The target is DNA-directed RNA polymerase subunit delta from Mycoplasmatota, possibly just one domain of it: MKTMVDVAIEYLNSHGQDNFENIFTAVKKEFQEKWQNEAKKNNLTMEEILVKKTGEFYKLLTVYAKFTHLGNNEWDLSYIEK

The starting binder is an antibody Fv: VH: QVQLVQSGAEVKKPGSSVKVSCKASGGSSDDLLISWVRQAPGQGLEWMGWIYLEIRQTNYAQKFQGRVIITADESSNTAYMELNSLKSEDTAVYYCAKETIYVDLGPQIPATFVIDIWGQGTMVTVSS VL: DIVLTQTPLSLPVSLGDQASISCRSSQSVVNSHVKPLPHWYLQKPGQSPKLLIYKVSDRYSGVPDRFSGSGSGTDFTLKISRVEAEDLGVYFCSQVSESKRVTFGAGTKLELK

Modelled complex:
């Protein structure tokens, strides 16, 4: 099963370092239909679900050792995992 | 809401090890970030490290690197802290504590980490 | 690592007094992915610490409004407008660095004169 982290790793492997917005755009594209269904099930707007998923994904980038913050909102894979 | 329940007090000899458990219950089980903090008698709080249970990612304080091992069993929402090569100065109350990560508005918002829920503490006494 | 310096280390008060506790951070860097905003805890005798104030000034659920936090840069303050008996104990400030390490101040003991 592909996770948000898996999508981010694939993105950074193929595109190199990038800012959070571009990485998360790839994540949104992968999960768009799943999140639309979750929003309907929970009686939420798509905007509300996206805010939630944005926060969840940012938490993962921050805690997961495979990601390195390079400053100025640029992220890459940690050098060991490239 | 989330409650943290720790294993009972322990009396240990110098040179031995101790392993304290911390079970999280109530609330949602995902997004559990558990810190370990100790407090020697009459002294302040000393952070030891944390574990993010879902992926078992750890972070250790430099002072404890190589002596502390923090692990988790995600299926039981339980974190463990093992401290090796005990000395009398390791006599302390050991707390587990849950952190919450606040992300303020938008995709570029910085995160704020906060310890908000504490376990009851586990007294570990190291004496010869 | 961040060093947090609390003053005073002991604060004798009478009930009903206004109390003020300072926390100075060795680091004022505000970077993009983790903000080292200080938090405040109270530890009553024989109890675990409890969160009072987070992100400088936000009161945690159930914390009375006589507690307020303020500050910026490296200098932060916790104020109690009218001290009650239940407020006695040791107050700790805390920050989390960009490397996600947690630091506590040495504590300020709020006690009766």
């Amino acid at each position: 099963m592909k996770t948000m982290v898996d999508v981010a790793i694939e993105y950074l492997n193929s595109h190199g370092q990038d800012n959070f917005e571009n990485i998360f755009t790839a994540v949104k594209k992968e999960f768009q239909e799943k999140w639309q269904n979750e929003a309907k099930k929970n009686n939420l707007t798509m905007e509300e679900i996206l805010v939630k998923k944005t926060g969840e994904f940012y938490k993962l980038l921050t805690v997961y050792a495979k990601f390195t913050h390079l400053g100025n909102n640029e992220w890459d894979l940690s050098y060991i995992e490239k | 809401q989330v409650q943290l329940v720790q294993s009972g007090a322990e009396v240990k000899k110098p040179g031995s090890s101790v392993k304290v458990s911390c079970k999280a219950s109530g609330g949602s089980s995902d997004d559990l970030l558990i810190s370990w903090v100790r407090q020697a008698p009459g002294q302040g709080l000393e952070w030891m490290g944390w574990i993010y249970l879902e992926i078992r990612q750890t972070n250790y304080a430099q002072k404890f690197q190589g002596r502390v091992i923090i692990t988790a069993d995600e299926s039981s929402n339980t974190a463990y802290m093992e401290l090796n090569s005990l000395k009398s100065e390791d006599t302390a109350v050991y707390y587990c504590a849950k952190e919450t990560i606040y992300v303020d508005l938008g995709p570029q918002i910085p995160a704020t980490f906060v310890i908000d829920i504490w376990g009851q503490g586990t007294m570990v006494t190291v004496s010869s | 690592d961040i060093v947090l310096t609390q003053t005073p280390l002991s604060l004798p008060v009478s009930l009903g007094d206004q109390a003020s506790i300072s926390c100075r951070s060795s680091q004022s860097v505000v970077n993009s992915h983790v903000k080292p905003l200080p938090h405040w805890y109270l530890q009553k005798p024989g109890q675990s610490p409890k969160l009072l104030i987070y992100k400088v000034s936000d009161r945690y659920s159930g914390v009375p409004d006589r507690f307020s936090g303020s500050g910026s840069g490296t200098d932060f303050t916790l104020k109690i407008s009218r001290v009650e008996a239940e407020d006695l104990g040791v107050y700790f400030c805390s920050q989390v660095s960009e490397s996600k390490r947690v630091t506590f101040g040495a504590g300020t003991k709020l006690e009766l004169k």

The site is largely helical, taking in target residues Y58, K59, L60, T62 and V63, with Y64 and A65 in a loop and H69 and W75 in strands. Binder residues carry H: or L: for the heavy or light chain, and target residues have no prefix. Numbering is sequential along each chain. Every structure and outcome here is computed, and none comes from an assay.

## Variant 1: L:K100R

Is L:K100R, in CDR-L3, good or bad for predicted binding?

Result: Neither. Arginine keeps the positive charge and, like lysine, packs against T62 and hydrogen-bonds to its backbone. H:Q57 also picks up Y64, to no evident benefit. The starting design remains the current lead.

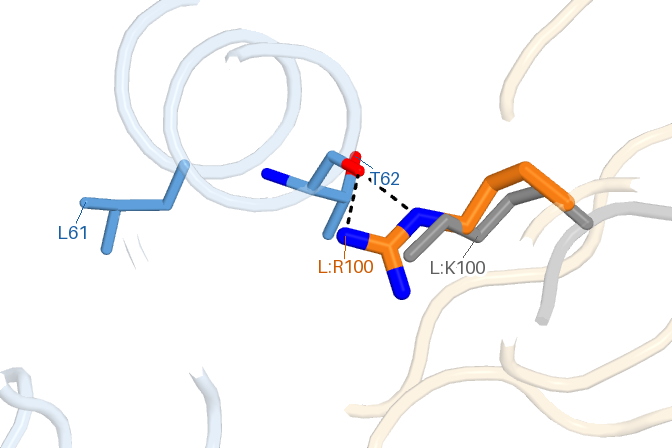
L:K100R near L61 and T62, with the old side chain in gray, the new in orange and target residues in blue. These views use one predicted model apiece and draw its polar contacts as dashes; the text goes by what most predictions agree on, which may be fewer bonds.

## Variant 2: H:Y52F

Would you expect H:Y52F, in CDR-H2, to loosen the binder's hold?

Result: No, the predicted hold is about the same. Without its hydroxyl, the ring still rests on V63 and now reaches L60, while H:A111 loses touch with Y58. The hydroxyl seems dispensable beside these nonpolar residues. The substitution is not kept.

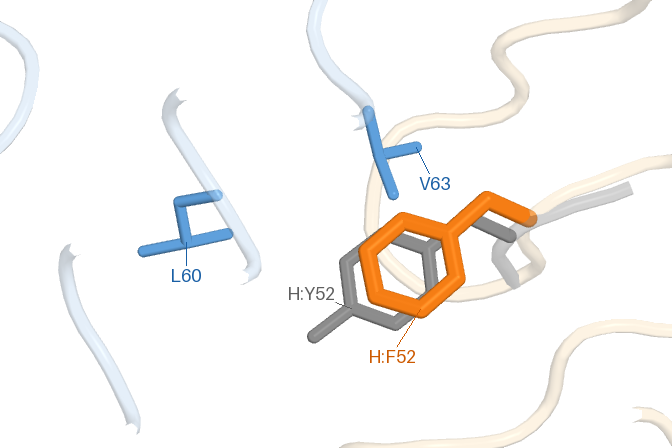
H:Y52F beside L60 and V63.

## Variant 3: H:A111K

After H:A111K, in CDR-H3, how well does the antibody bind?

Result: Far less well, by prediction. Alanine sets its methyl group against Y58, but with lysine the complex cannot be placed reliably. A long, charged side chain probably does not fit here, and it is discarded.

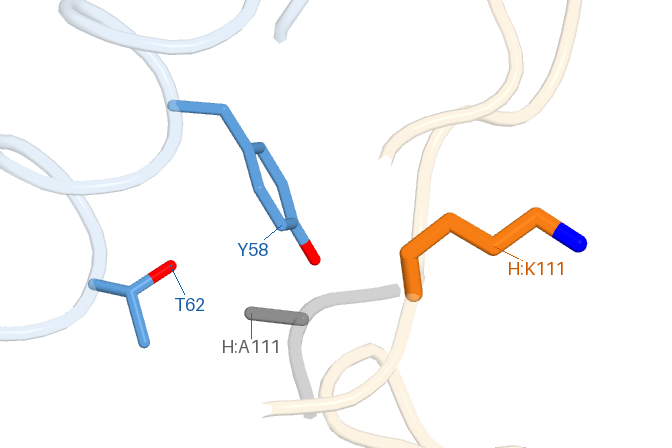
H:A111K near Y58 and T62.

## Variant 4: H:I55L

True or false: H:I55L, in CDR-H2, strengthens binding.

Result: True, predicted binding improves greatly. Isoleucine packs against Y64, whereas leucine reaches both Y64 and L60, and H:Q57 gains contact with Y64. Moving the branch one carbon farther from the backbone plausibly gives a better fit to this hydrophobic patch. This variant becomes the current lead.

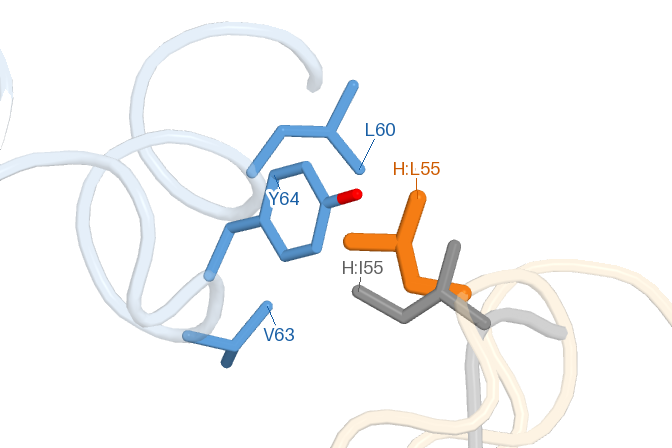
H:I55L with L60, V63 and Y64.

## Variant 5: L:K100R

With H:L55 in place, is L:K100R good or bad for binding?

Result: Bad, in the model. Arginine retains the hydrogen bond to the T62 backbone but loses lysine's packing against that residue. Whether so small a difference explains the drop is uncertain. Lysine stays.

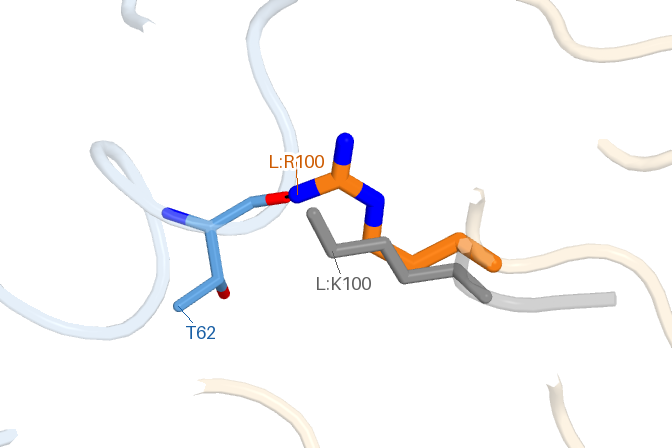
L:K100R beside T62.

## Variant 6: L:K100L

Would you expect L:K100L to weaken the grip on the target?

Result: Yes, the computed grip loosens. Leucine packs against T62 but has no side-chain donor for the backbone hydrogen bond. The binder shifts: H:D31 gains contacts with E56 and K59, while H:Q57 loses its packing on A65, H:V103 on K59 and H:F113 on V63. Lysine's bond may help hold the pose, and the current lead stands.

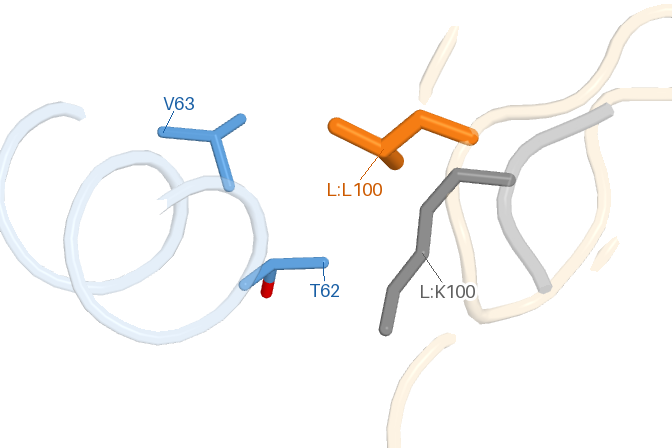
L:K100L near T62 and V63, with the old binder laid onto the new pose.

## Variant 7: H:W50F

How well does the antibody bind after H:W50F, in CDR-H2?

Result: It is predicted to bind much less well. Tryptophan leans on V63, while the smaller phenylalanine makes no lasting contact with the target. The larger ring may both fill space at the interface and support neighboring loops. Tryptophan stays.

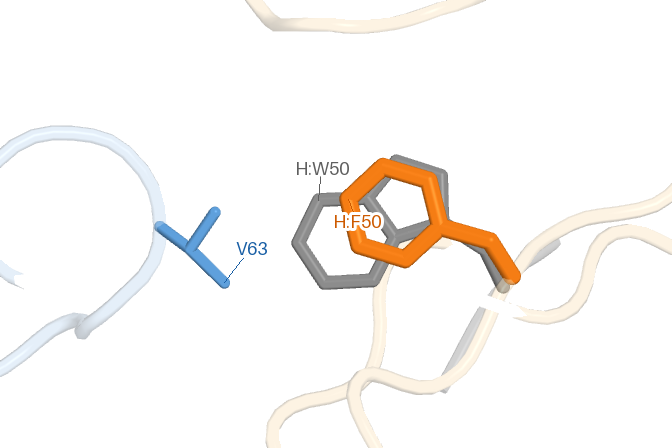
H:W50F near V63.

## Variant 8: H:I109P

True or false: H:I109P, in CDR-H3, strengthens binding.

Result: False; predicted binding is essentially unchanged. Isoleucine packs against F20 and Y58, and its backbone hydrogen-bonds to Y58. Proline maintains none of this, so the contacts do not explain the even outcome. The current lead keeps isoleucine.

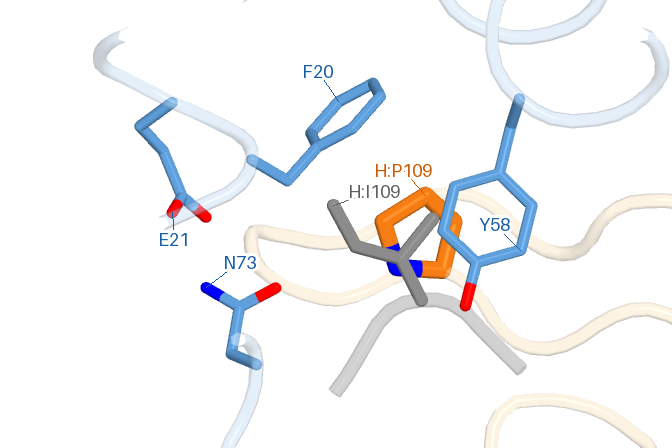
H:I109P near F20, E21, Y58 and N73.

## Variant 9: H:V103Y

Is H:V103Y, in CDR-H3, good or bad for binding?

Result: Very bad, as modelled. Valine nestles against Y58 and K59. Tyrosine touches Y58 and T62 instead, and the antibody adopts a different pose. The ring is probably too bulky for valine's place on the helix, and it is not kept.

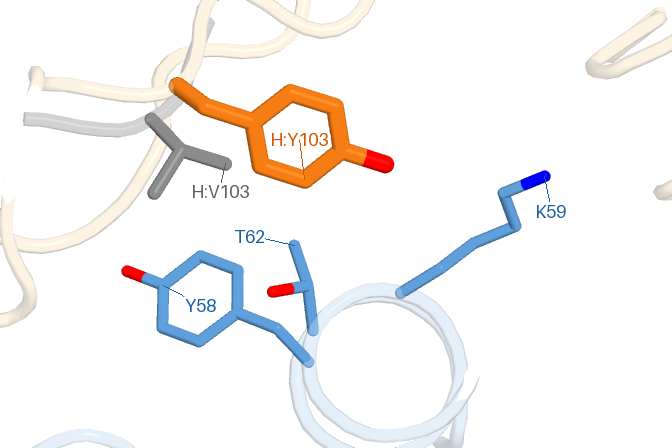
H:V103Y with Y58, K59 and T62, the old binder laid onto the new pose.

## Variant 10: H:F113H

Would you expect H:F113H, in CDR-H3, to loosen the hold?

Result: Yes, the predicted hold is far looser. Phenylalanine covers T62 and V63, while histidine yields no dependable binding pose. A smaller, more polar ring appears to be a poor match for these methyl-bearing side chains. Phenylalanine stays.

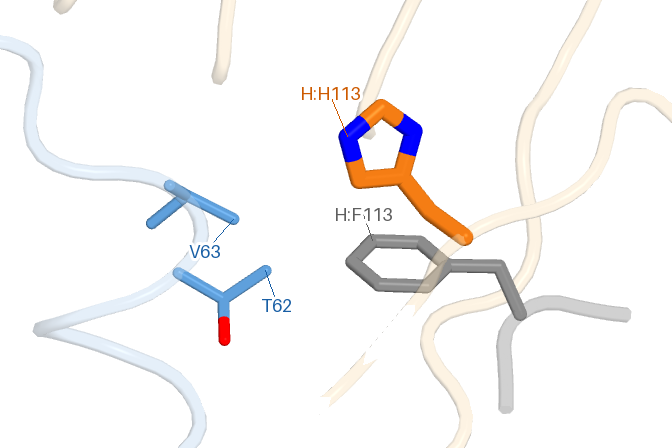
H:F113H near T62 and V63.

## Variant 11: H:L55W

After H:L55W, how well does the antibody bind?

Result: Much less well, the prediction says. Tryptophan keeps leucine's contacts with L60 and Y64 and adds K59 and V63. However, H:Y52 loses L60, and H:Q57 trades packing on A65 for V63. The large ring likely crowds its neighbors, so touching more of the target need not mean fitting it better. Leucine stays.

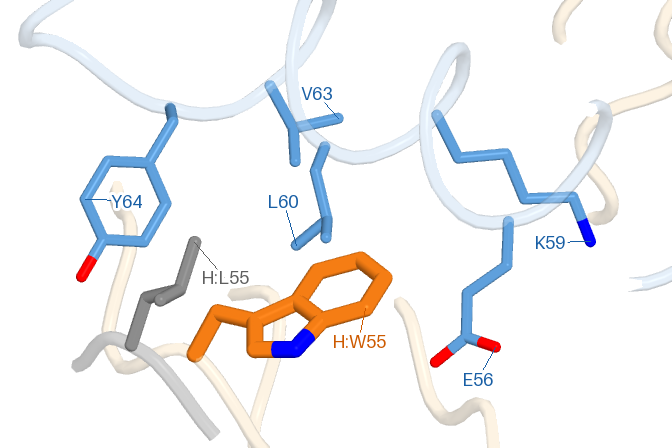
H:L55W among E56, K59, L60, V63 and Y64.

## Variant 12: H:F113Q

True or false: H:F113Q strengthens binding.

Result: False; computed binding gets far weaker. With a flexible, polar amide replacing the ring on T62 and V63, the pose is again uncertain. Together with histidine, this suggests a need for a large nonpolar side chain. The current lead is unchanged.

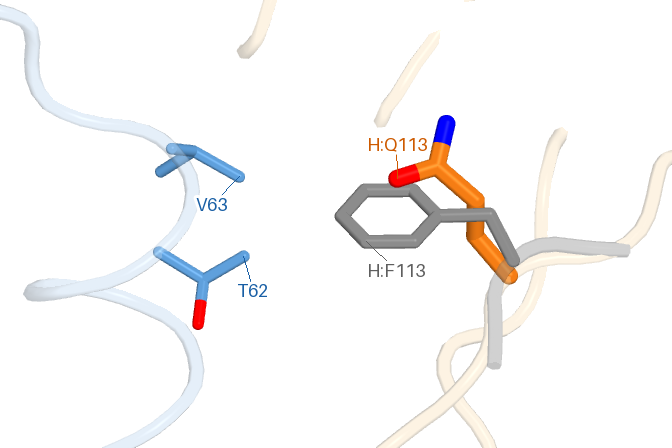
H:F113Q near T62 and V63, with the variant laid onto the earlier design's pose.

## Variant 13: H:P110S

Is H:P110S, in CDR-H3, good or bad for binding?

Result: Very good, by prediction. Proline and serine both merely graze Y58, so the contacts offer no explanation. Removing proline's backbone constraint might let the loop settle more comfortably, but that is conjecture. This variant, carrying H:I55L/P110S, becomes the current lead.

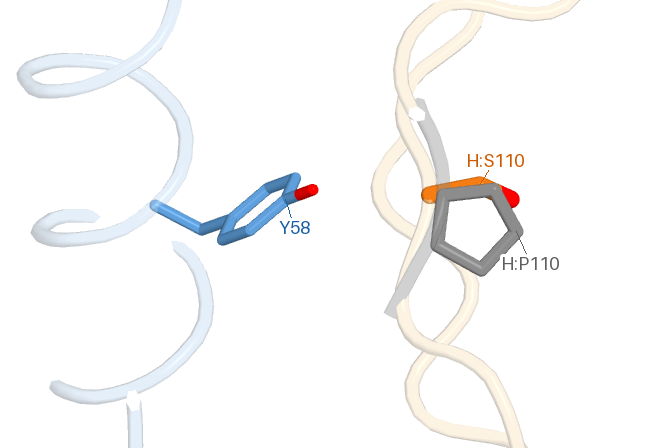
H:P110S near Y58.

## Variant 14: H:V103I

Would you expect H:V103I to loosen the hold?

Result: No, the modelled hold hardly changes. Isoleucine packs against G55, Y58 and K59 just as valine does here, suggesting room for one extra carbon. Elsewhere, L:H33 moves its hydrogen bond from H69 to Y58, H:W50 loses V63 and H:A111 loses Y58. That H:W50 contact alone therefore may not account for tryptophan's importance. Valine stays.

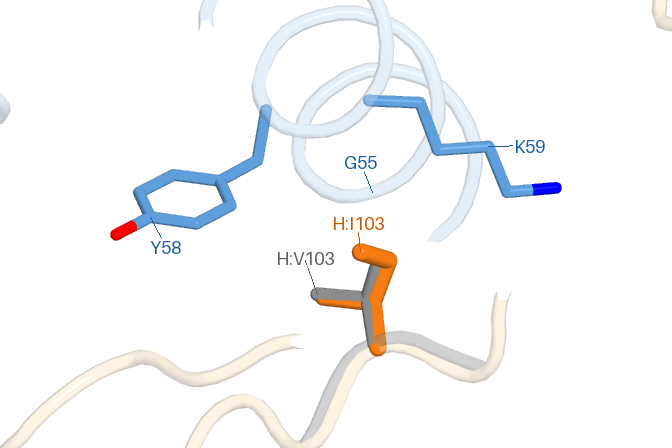
H:V103I against G55, Y58 and K59.

## Variant 15: L:K100R

With H:I55L/P110S in place, how well does the antibody bind after L:K100R?

Result: About as well as before, by prediction. Arginine again keeps the backbone hydrogen bond and gives up packing on T62. Since the same loss accompanies a drop in variant 5, it cannot by itself explain that result. The current lead keeps lysine.

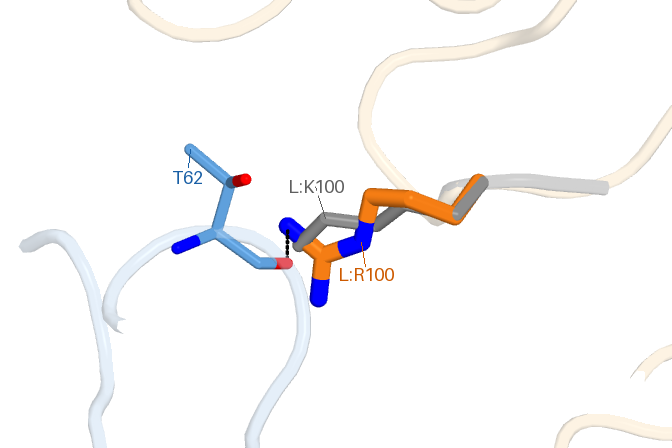
L:K100R next to T62.

## Variant 16: H:D31S

True or false: H:D31S, in CDR-H1, strengthens binding.

Result: False; predicted binding stays roughly level. Aspartate forms a salt bridge with K59, while serine has no persistent partner on the target. The charge pair seems to add little, perhaps because water competes for both charges. The substitution is not carried forward.

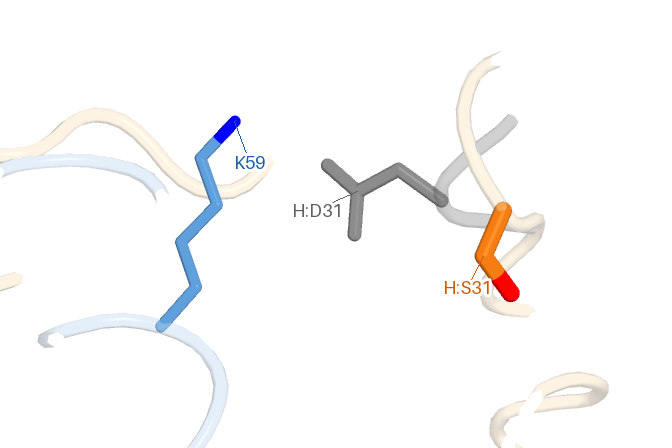
H:D31S near K59.

## Variant 17: H:Q57N

Is H:Q57N, in CDR-H2, good or bad for binding?

Result: Bad, as computed. Like glutamine, asparagine packs against Y64 and A65 and hydrogen-bonds to the A65 backbone, and it adds a bond to the V63 backbone. Yet H:L55 loses L60 and H:F113 loses V63. The shorter side chain may gain its bond at the expense of hydrophobic packing nearby. Glutamine stays.

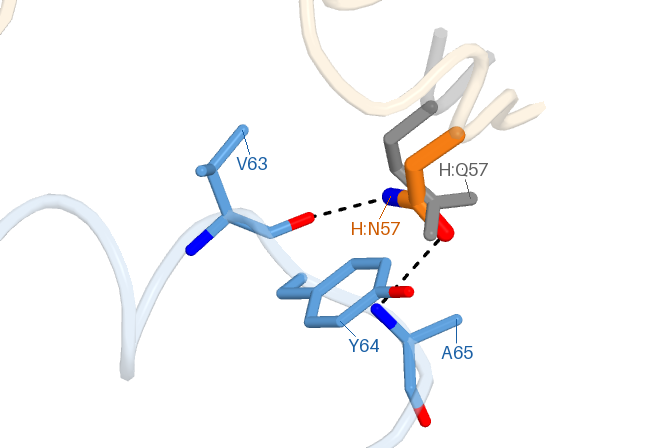
H:Q57N with V63, Y64 and A65.

## What this target wants

The best design overall is variant 13, which carries H:I55L/P110S and is predicted to bind far better than the start, with a confidently modelled interface: VH: QVQLVQSGAEVKKPGSSVKVSCKASGGSSDDLLISWVRQAPGQGLEWMGWIYLELRQTNYAQKFQGRVIITADESSNTAYMELNSLKSEDTAVYYCAKETIYVDLGPQISATFVIDIWGQGTMVTVSS VL: DIVLTQTPLSLPVSLGDQASISCRSSQSVVNSHVKPLPHWYLQKPGQSPKLLIYKVSDRYSGVPDRFSGSGSGTDFTLKISRVEAEDLGVYFCSQVSESKRVTFGAGTKLELK

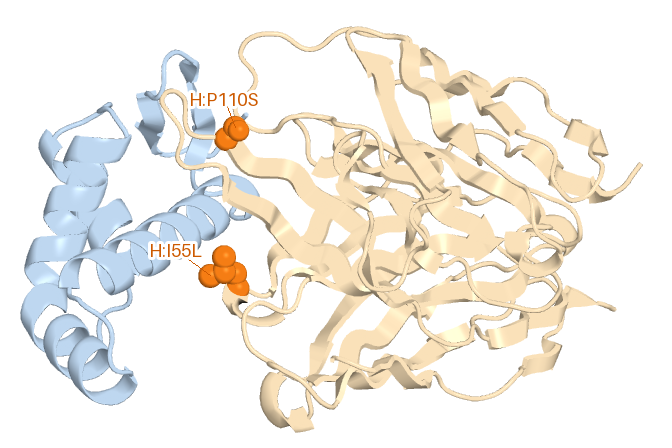
The final complex, with the target in pale blue, the binder in pale orange and the side chains that differ from the start as orange spheres.

The predictions favor closely fitted nonpolar side chains along the target's surface from Y58 to Y64. Around V63, they favor tryptophan at H:50 and phenylalanine at H:113, with either tyrosine or phenylalanine at H:52. Against L60 and Y64, leucine at H:55 is the best of the residues tried. Facing Y58, they favor valine or isoleucine at H:103 and a small alanine at H:111. Serine at H:110 is much preferred to proline, for reasons the contacts do not reveal.

Among polar residues, the predictions favor glutamine at H:57, bonded to the A65 backbone, and lysine at L:100, bonded to the T62 backbone, where arginine is at best equal. The H:D31 salt bridge and the H:I109 contacts each appear dispensable. H:I101 on K59, H:L105 on V51 and T54, L:V34 on T62, and L:H33 on H69 and W75 complete the interface but are untested.

The changes to avoid, on these predictions, are large rings at H:55 or H:103, a long charged residue at H:111, polar residues at H:113, shorter side chains at H:50 or H:57, and loss of the hydrogen-bond donor at L:100.